Biochemist: The target is a B12-binding N-terminal domain-containing protein from Eubacterium: MEFKVITNLMANLEEENLMLAIDEFLALNPSREEGLYVIEACRQGTEKVGTLFEAGEYFAGDLLLAGQLFREVKKRLEPVVGSGLDDLKSGAIALGPVYGDGQEDGNEIFRRLVEMAGFIVINPCCKGSLQHSTN

The starting binder is a nanobody, numbered sequentially along its chain: QVQLVESGGGLVQPGGSLRLSCAASGSISSLNALGWYRQAPGEQRESVASMVNGELILYADSVKGRFTISRDNAKNTVALQMNSLKPEDTAVYYCHAARLRGGISTNYWGQGTQVTVSS

Here is the predicted structure of the unmutated complex.
Amino acid sequence: MEFKVITNLMANLEEENLMLAIDEFLALNPSREEGLYVIEACRQGTEKVGTLFEAGEYFAGDLLLAGQLFREVKKRLEPVVGSGLDDLKSGAIALGPVYGDGQEDGNEIFRRLVEMAGFIVINPCCKGSLQHSTN
Amino acid sequence: QVQLVESGGGLVQPGGSLRLSCAASGSISSLNALGWYRQAPGEQRESVASMVNGELILYADSVKGRFTISRDNAKNTVALQMNSLKPEDTAVYYCHAARLRGGISTNYWGQGTQVTVSS
């Protein structure tokens, strides 16, 4: 990963440093291919936020912030990479019996929050197979 | 607050090399970005190389593979090694730094050093 620093800034939710890195990158008039690499580095960062949320290290507010940061990065990079980035998801989050198992559960609001942050809600058994191909 | 002073510019033949150096009056480890810009006559200043948070190193496509940015925390300097120089690299080169403090980004600029690549 050539942009590992950007991945780490996103994963740590370091908004100011992340935006500085994006602005310094943009100042160099990068190619479309380089812009796509930065987008993917950010996506890997949001994916880590999702993993930390699953581990109890991050909370719902952190998911929302990650989603907001990723949307801002996509917006800033749109002149470089073009449109169509809205479909690129932040990652996938497995919700088990407590959060999303069962139709009668009151956790529908929580599922919608996760989806608002740009994450895909999945069955835990399928997370590995859906890493780069779902939605 | 932070003063940046460049050195190392000069006249060089095509294919030659120069090493620019930028001395800072404050600790460069407290600066969130360090880099080099250049401005040719009649053109806008353009970014050439950047080092963000001491780890992310970025280059303009026009200099990639020929220029190398580095820093020396002990000497409190940032350098630009310029190899395989071309006439198109002729410009005034400026040291640049950015600091983030309390959500505010502050930019610092050196006075510039002339690099001329000509036969």

Structural biologist: All structures and binding outcomes here are computed predictions, not measurements.

Biochemist: The first round makes S50→W and N53→K in the binder's CDR2. S50 hydrogen-bonds to target E24, while N53 grazes target L9 and N17. Does the variant lose affinity?

Structural biologist: Yes, predicted affinity drops sharply, and no reliable bound arrangement emerges. Tryptophan probably sacrifices the hydrogen bond and crowds E24, though the lysine could also be responsible.

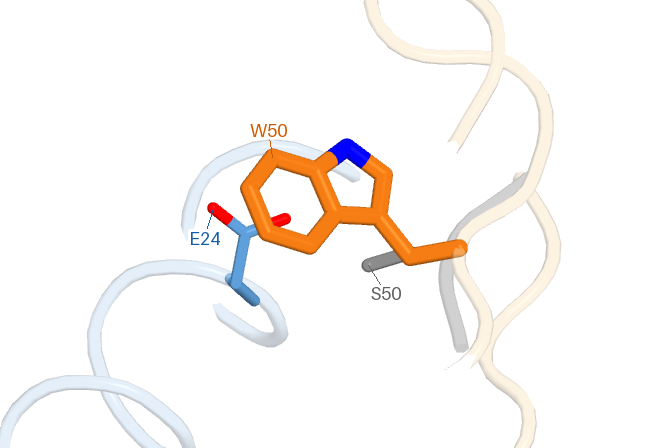
S50→W on the parent's pose, with the old side chain gray, the new one orange and target E24 blue. Only one of the repeated predictions is pictured each time, with dashes for its possible hydrogen bonds; the text follows the consensus of the predictions, so the two can differ.

Biochemist: L58, also in CDR2, rests against target E24, F25 and L28. Would one expect L58→R to bind less well than the parent?

Structural biologist: Yes, far weaker binding is predicted, with no convincing placement on the target. Arginine might seem a partner for E24, but F25 and L28 form a greasy patch that probably resists a buried charge.

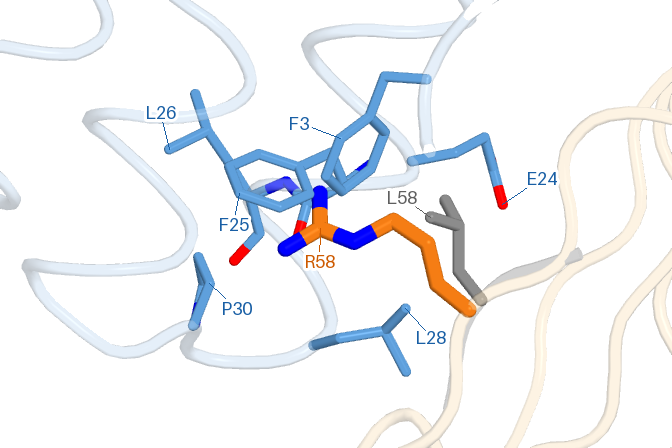
L58→R on the parent's pose, among target F3, E24, F25, L26, L28 and P30.

Biochemist: N53→H alters the light contact with target L9 and N17, and L58→I the packing against target E24, F25 and L28. True or false: together they boost affinity.

Structural biologist: False; predicted affinity falls steeply and the docking becomes uncertain. Isoleucine stays hydrophobic but branches nearer the backbone, which may spoil the fit. Its effect cannot be separated from histidine's.

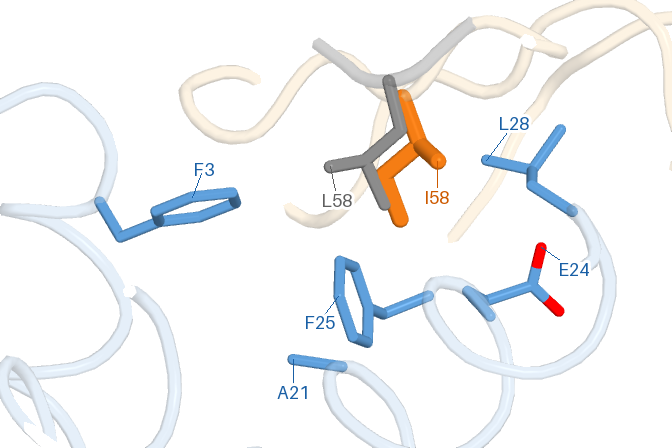
L58→I on the parent's pose, among target F3, A21, E24, F25 and L28.

Biochemist: If we make N53→L alone, where asparagine only brushes target L9 and N17, do we lose affinity?

Structural biologist: No, we are predicted to gain it, and this variant becomes the parent. L53 now packs against both residues. Leucine is similar in size to asparagine but nonpolar, which probably suits the target's L9 better.

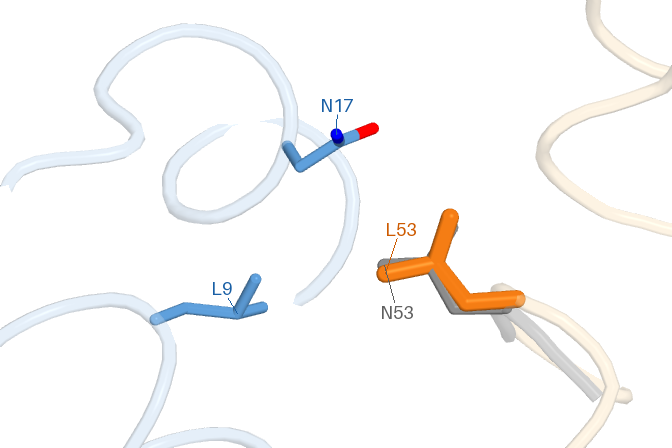
N53→L beside target L9 and N17.

Biochemist: In CDR2, E55 now skims target V5, and Y59 skims target L28. Tell me plainly whether E55→M with Y59→W helps or harms binding.

Structural biologist: It harms predicted binding badly, leaving no trustworthy complex. Such marginal contacts do not explain the loss, and either change could be the cause.

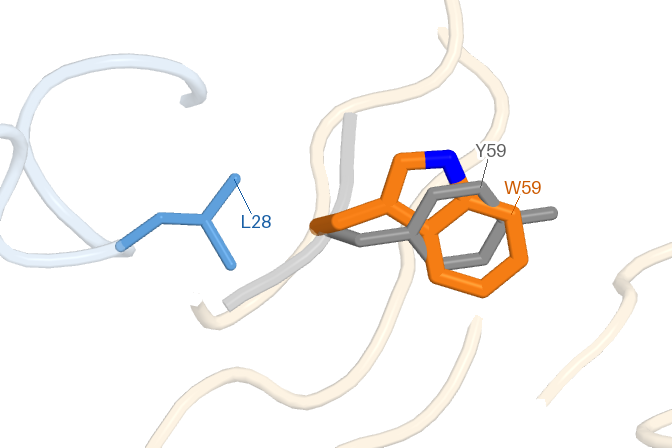
Y59→W on the parent's pose, beside target L28.

Biochemist: V52 in CDR2 sits against target A21 and E24. Is V52→G worth synthesizing for tighter binding?

Structural biologist: No, it is predicted to bind far worse, with no settled position. Glycine removes the side chain that meets the target helix and may also loosen the loop.

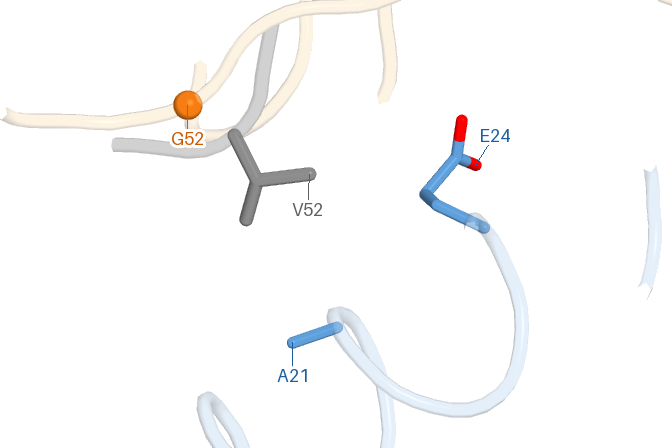
V52→G on the parent's pose, facing target A21 and E24.

Biochemist: A98 in CDR3 only just reaches target L20. Does the A98→I variant lose affinity?

Structural biologist: No, it gains predicted affinity and becomes the parent. I98 packs against target L20, and binder V52 now does too. The larger hydrophobic side chain apparently fills space that alanine leaves open.

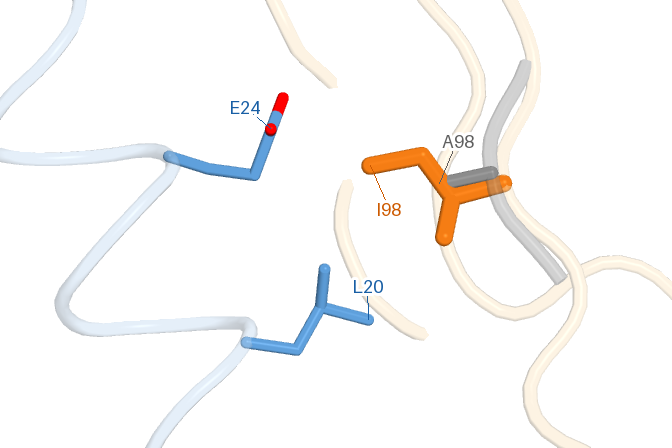
A98→I near target L20 and E24.

Biochemist: N32 in CDR1 hydrogen-bonds to target N17 and contacts target L20, while G102 in CDR3 grazes target E16. Is N32→D with G102→N expected to bind less well than the parent?

Structural biologist: Yes, much weaker binding is predicted, without a dependable pose. Aspartate loses the amide's hydrogen-bond donor and brings negative charge to an acidic surface, though this pair alone cannot assign blame.

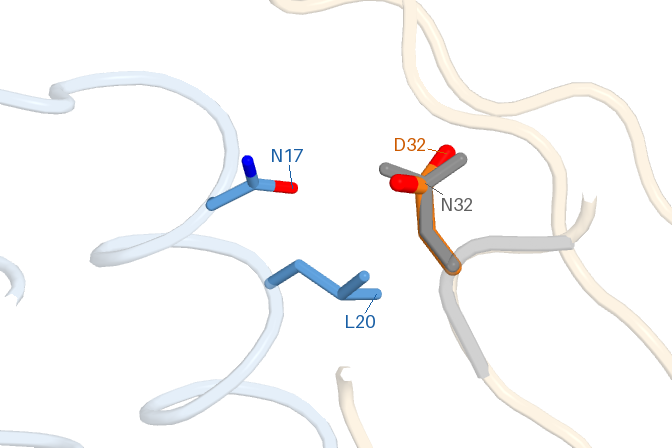
N32→D on the parent's pose, near target N17 and L20.

Biochemist: A33 in CDR1 nestles against target L20 and E24. True or false: A33→M boosts affinity.

Structural biologist: False; computed affinity plunges, and the binder has no clear placement. The space against the helix probably fits a methyl group but not methionine's long side chain.

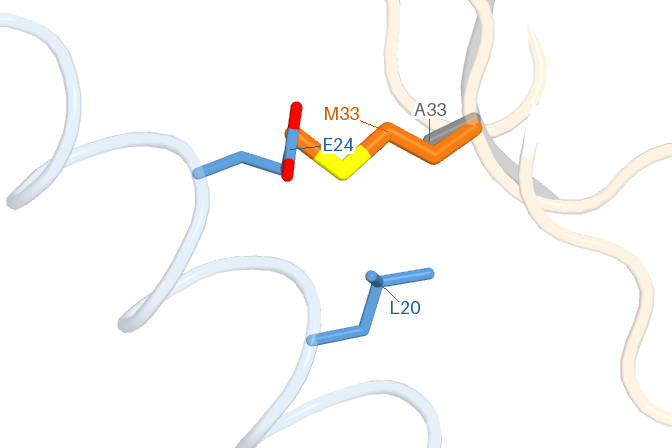
A33→M on the parent's pose, facing target L20 and E24.

Biochemist: If we make N32→D by itself, altering the residue that bonds to target N17 and touches target L20, do we lose affinity?

Structural biologist: Yes, predicted affinity falls heavily, again without a credible complex. Aspartate is therefore enough to do the damage, plausibly through its charge or the missing donor.

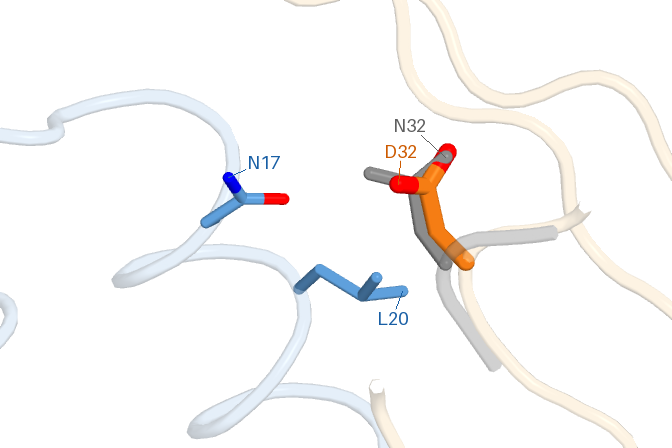
N32→D overlaid on the parent's pose, with target N17 and L20.

Biochemist: Binder Y59 makes only glancing contact with target L28. Tell me plainly whether Y59→M helps or harms.

Structural biologist: Neither, really; predicted binding is about level, so the parent stays. Methionine touches L28 just as lightly, and binder V52 loses its contact with target L20. The aromatic ring seems to contribute little.

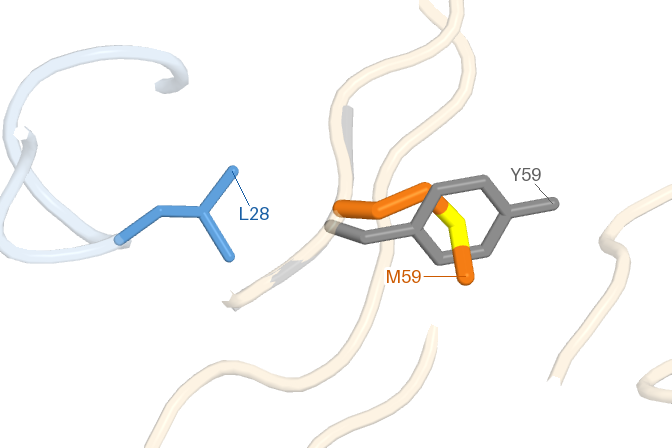
Y59→M beside target L28.

Biochemist: In CDR3, I98 contacts target L20, and L100 lies across target E16, N17 and L20. Is I98→Q with L100→I worth synthesizing for tighter binding?

Structural biologist: No, far worse binding is expected, with no well-defined pose. A polar glutamine and a differently branched isoleucine could each disturb the hydrophobic cover over L20.

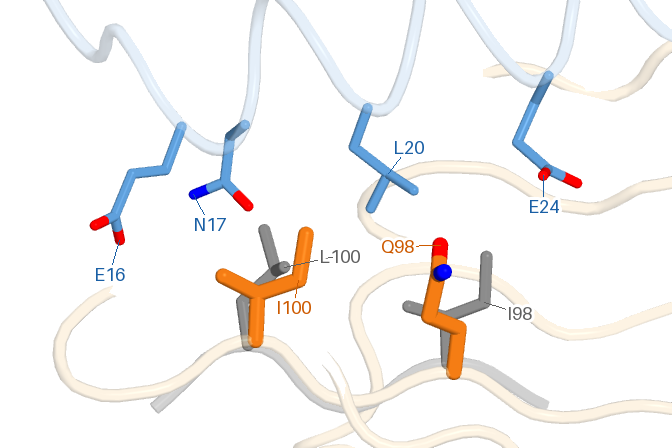
I98→Q and L100→I on the parent's pose, with target E16, N17, L20 and E24.

Biochemist: Binder A33 meets target L20 and E24, and the backbone of binder G103 hydrogen-bonds to target E16. Does A33→W with G103→K lose affinity?

Structural biologist: Yes, much of the predicted affinity is lost, and the docking is unreliable. Given the methionine result, crowding by tryptophan is a likely cause, although the lysine is not tested separately.

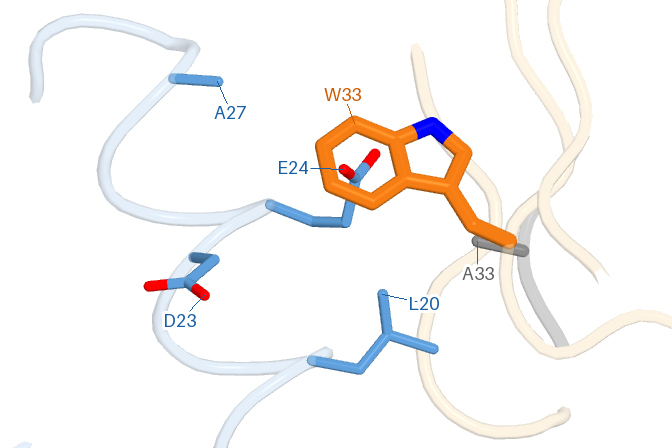
A33→W on the parent's pose, among target L20, D23, E24 and A27.

Biochemist: L31 in CDR1 has no stable target contact, while binder I98 leans on target L20. Would one expect L31→F with I98→L to bind less well than the parent?

Structural biologist: Yes, weaker binding is predicted, though short of a collapse. F31 makes no lasting contact either. L98 still meets L20, but binder A33 and V52 no longer do, suggesting that one or both changes shift the surrounding packing.

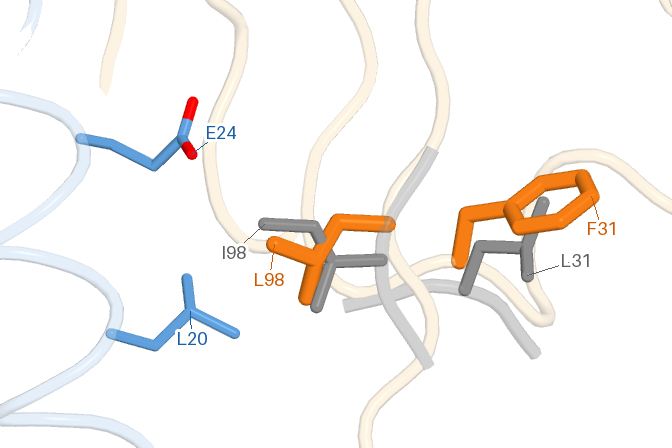
I98→L and L31→F, with target L20 and E24.

Biochemist: True or false: A33→H, replacing the alanine against target L20 and E24, boosts affinity.

Structural biologist: False; modelled affinity goes far down, and no secure pose results. Histidine could in principle hydrogen-bond to E24, but its ring is probably too large here.

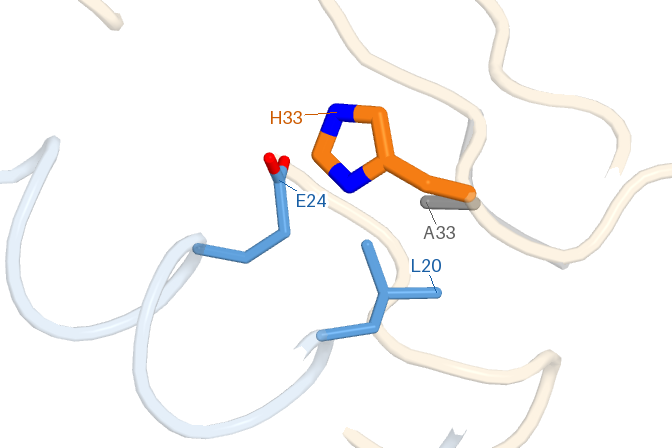
A33→H on the parent's pose, facing target L20 and E24.

Biochemist: In CDR3, G102 brushes target E16, and S105 has no consistent target contact. If we make G102→N and S105→R, do we lose affinity?

Structural biologist: No, we gain predicted affinity, and both changes enter the parent. N102 still only brushes E16. R105 forms a salt bridge with target D23, hydrogen-bonds to the backbone of target M19, and packs against target L20 and D23. These gains seem to outweigh the nearby positive charge of target R76 and the loss of binder V52's contact with L20. The contacts point toward arginine, but no variant isolates it.

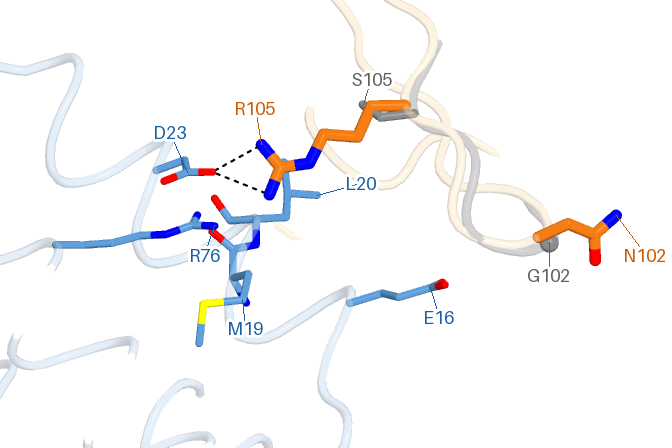
S105→R and G102→N, with target E16, M19, L20, D23 and R76.

Biochemist: Binder G103 hydrogen-bonds through its backbone to target E16. Tell me plainly whether G103→L helps or harms.

Structural biologist: Neither; computed binding is about the same, and the parent keeps glycine. Leucine trades the hydrogen bond for packing against E16, apparently an even exchange.

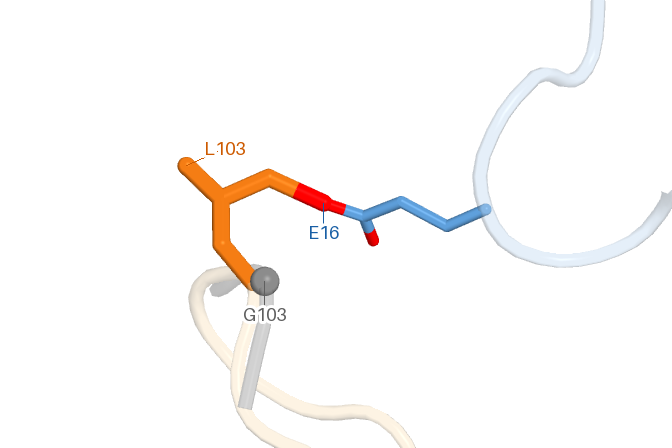
G103→L beside target E16.

Biochemist: Binder A33 rests on target E24, which H96 in CDR3 scarcely reaches. Is A33→R with H96→R worth synthesizing for tighter binding?

Structural biologist: No, it is predicted to bind far worse, with no convincing complex. The charges complement E24, but arginine probably overfills position 33, as the other large residues seem to. The part played by R96 is unresolved.

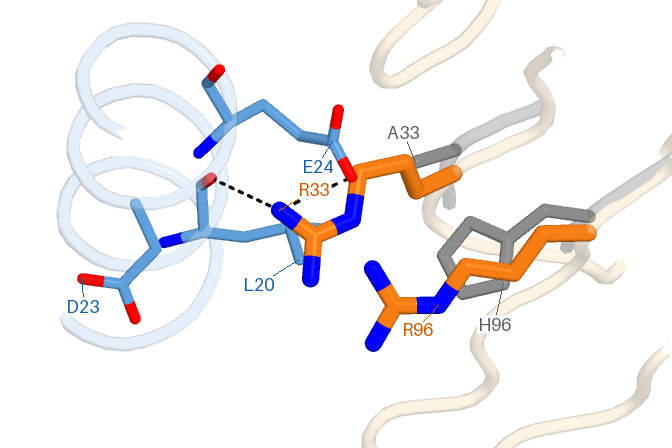
A33→R and H96→R on the parent's pose, near target L20, D23 and E24.

Biochemist: Which design comes out best overall?

Structural biologist: The one carrying N53→L, A98→I, G102→N and S105→R: QVQLVESGGGLVQPGGSLRLSCAASGSISSLNALGWYRQAPGEQRESVASMVLGELILYADSVKGRFTISRDNAKNTVALQMNSLKPEDTAVYYCHAIRLRNGIRTNYWGQGTQVTVSS

It is predicted to bind far better than the starting nanobody, with a confidently modelled interface.

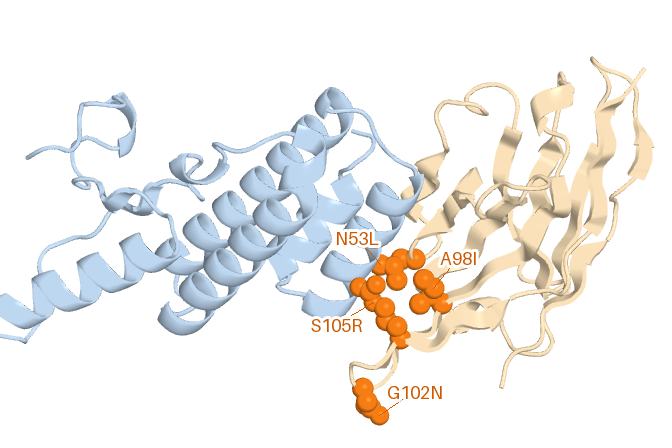
The whole final complex, with the target pale blue, the binder pale orange and side chains that differ from the start as orange spheres.

Biochemist: What does this target want from a binder?

Structural biologist: The predictions favor closely fitted hydrophobic side chains along the target helix running from E16 to L28. Binder I98 and L100 cover target L20, V52 meets target A21 and E24, and L58 lies against target F25 and L28. Binder L53 extends the packing to target L9.

Around these, they favor well-placed polar partners: a neutral amide at binder position 32 for target N17, probably a small hydroxyl at 50 for target E24, and probably arginine at 105 for target D23. The predicted gains all come from positions that start with little or no contact, while binder positions 59 and 103 each tolerate a substitution without benefit.

They disfavor enlarging binder A33, stripping the side chain from V52, putting aspartate at 32 or putting arginine at 58. Even on this acidic surface, positive charge seems useful only where it has room and leaves the hydrophobic packing largely intact.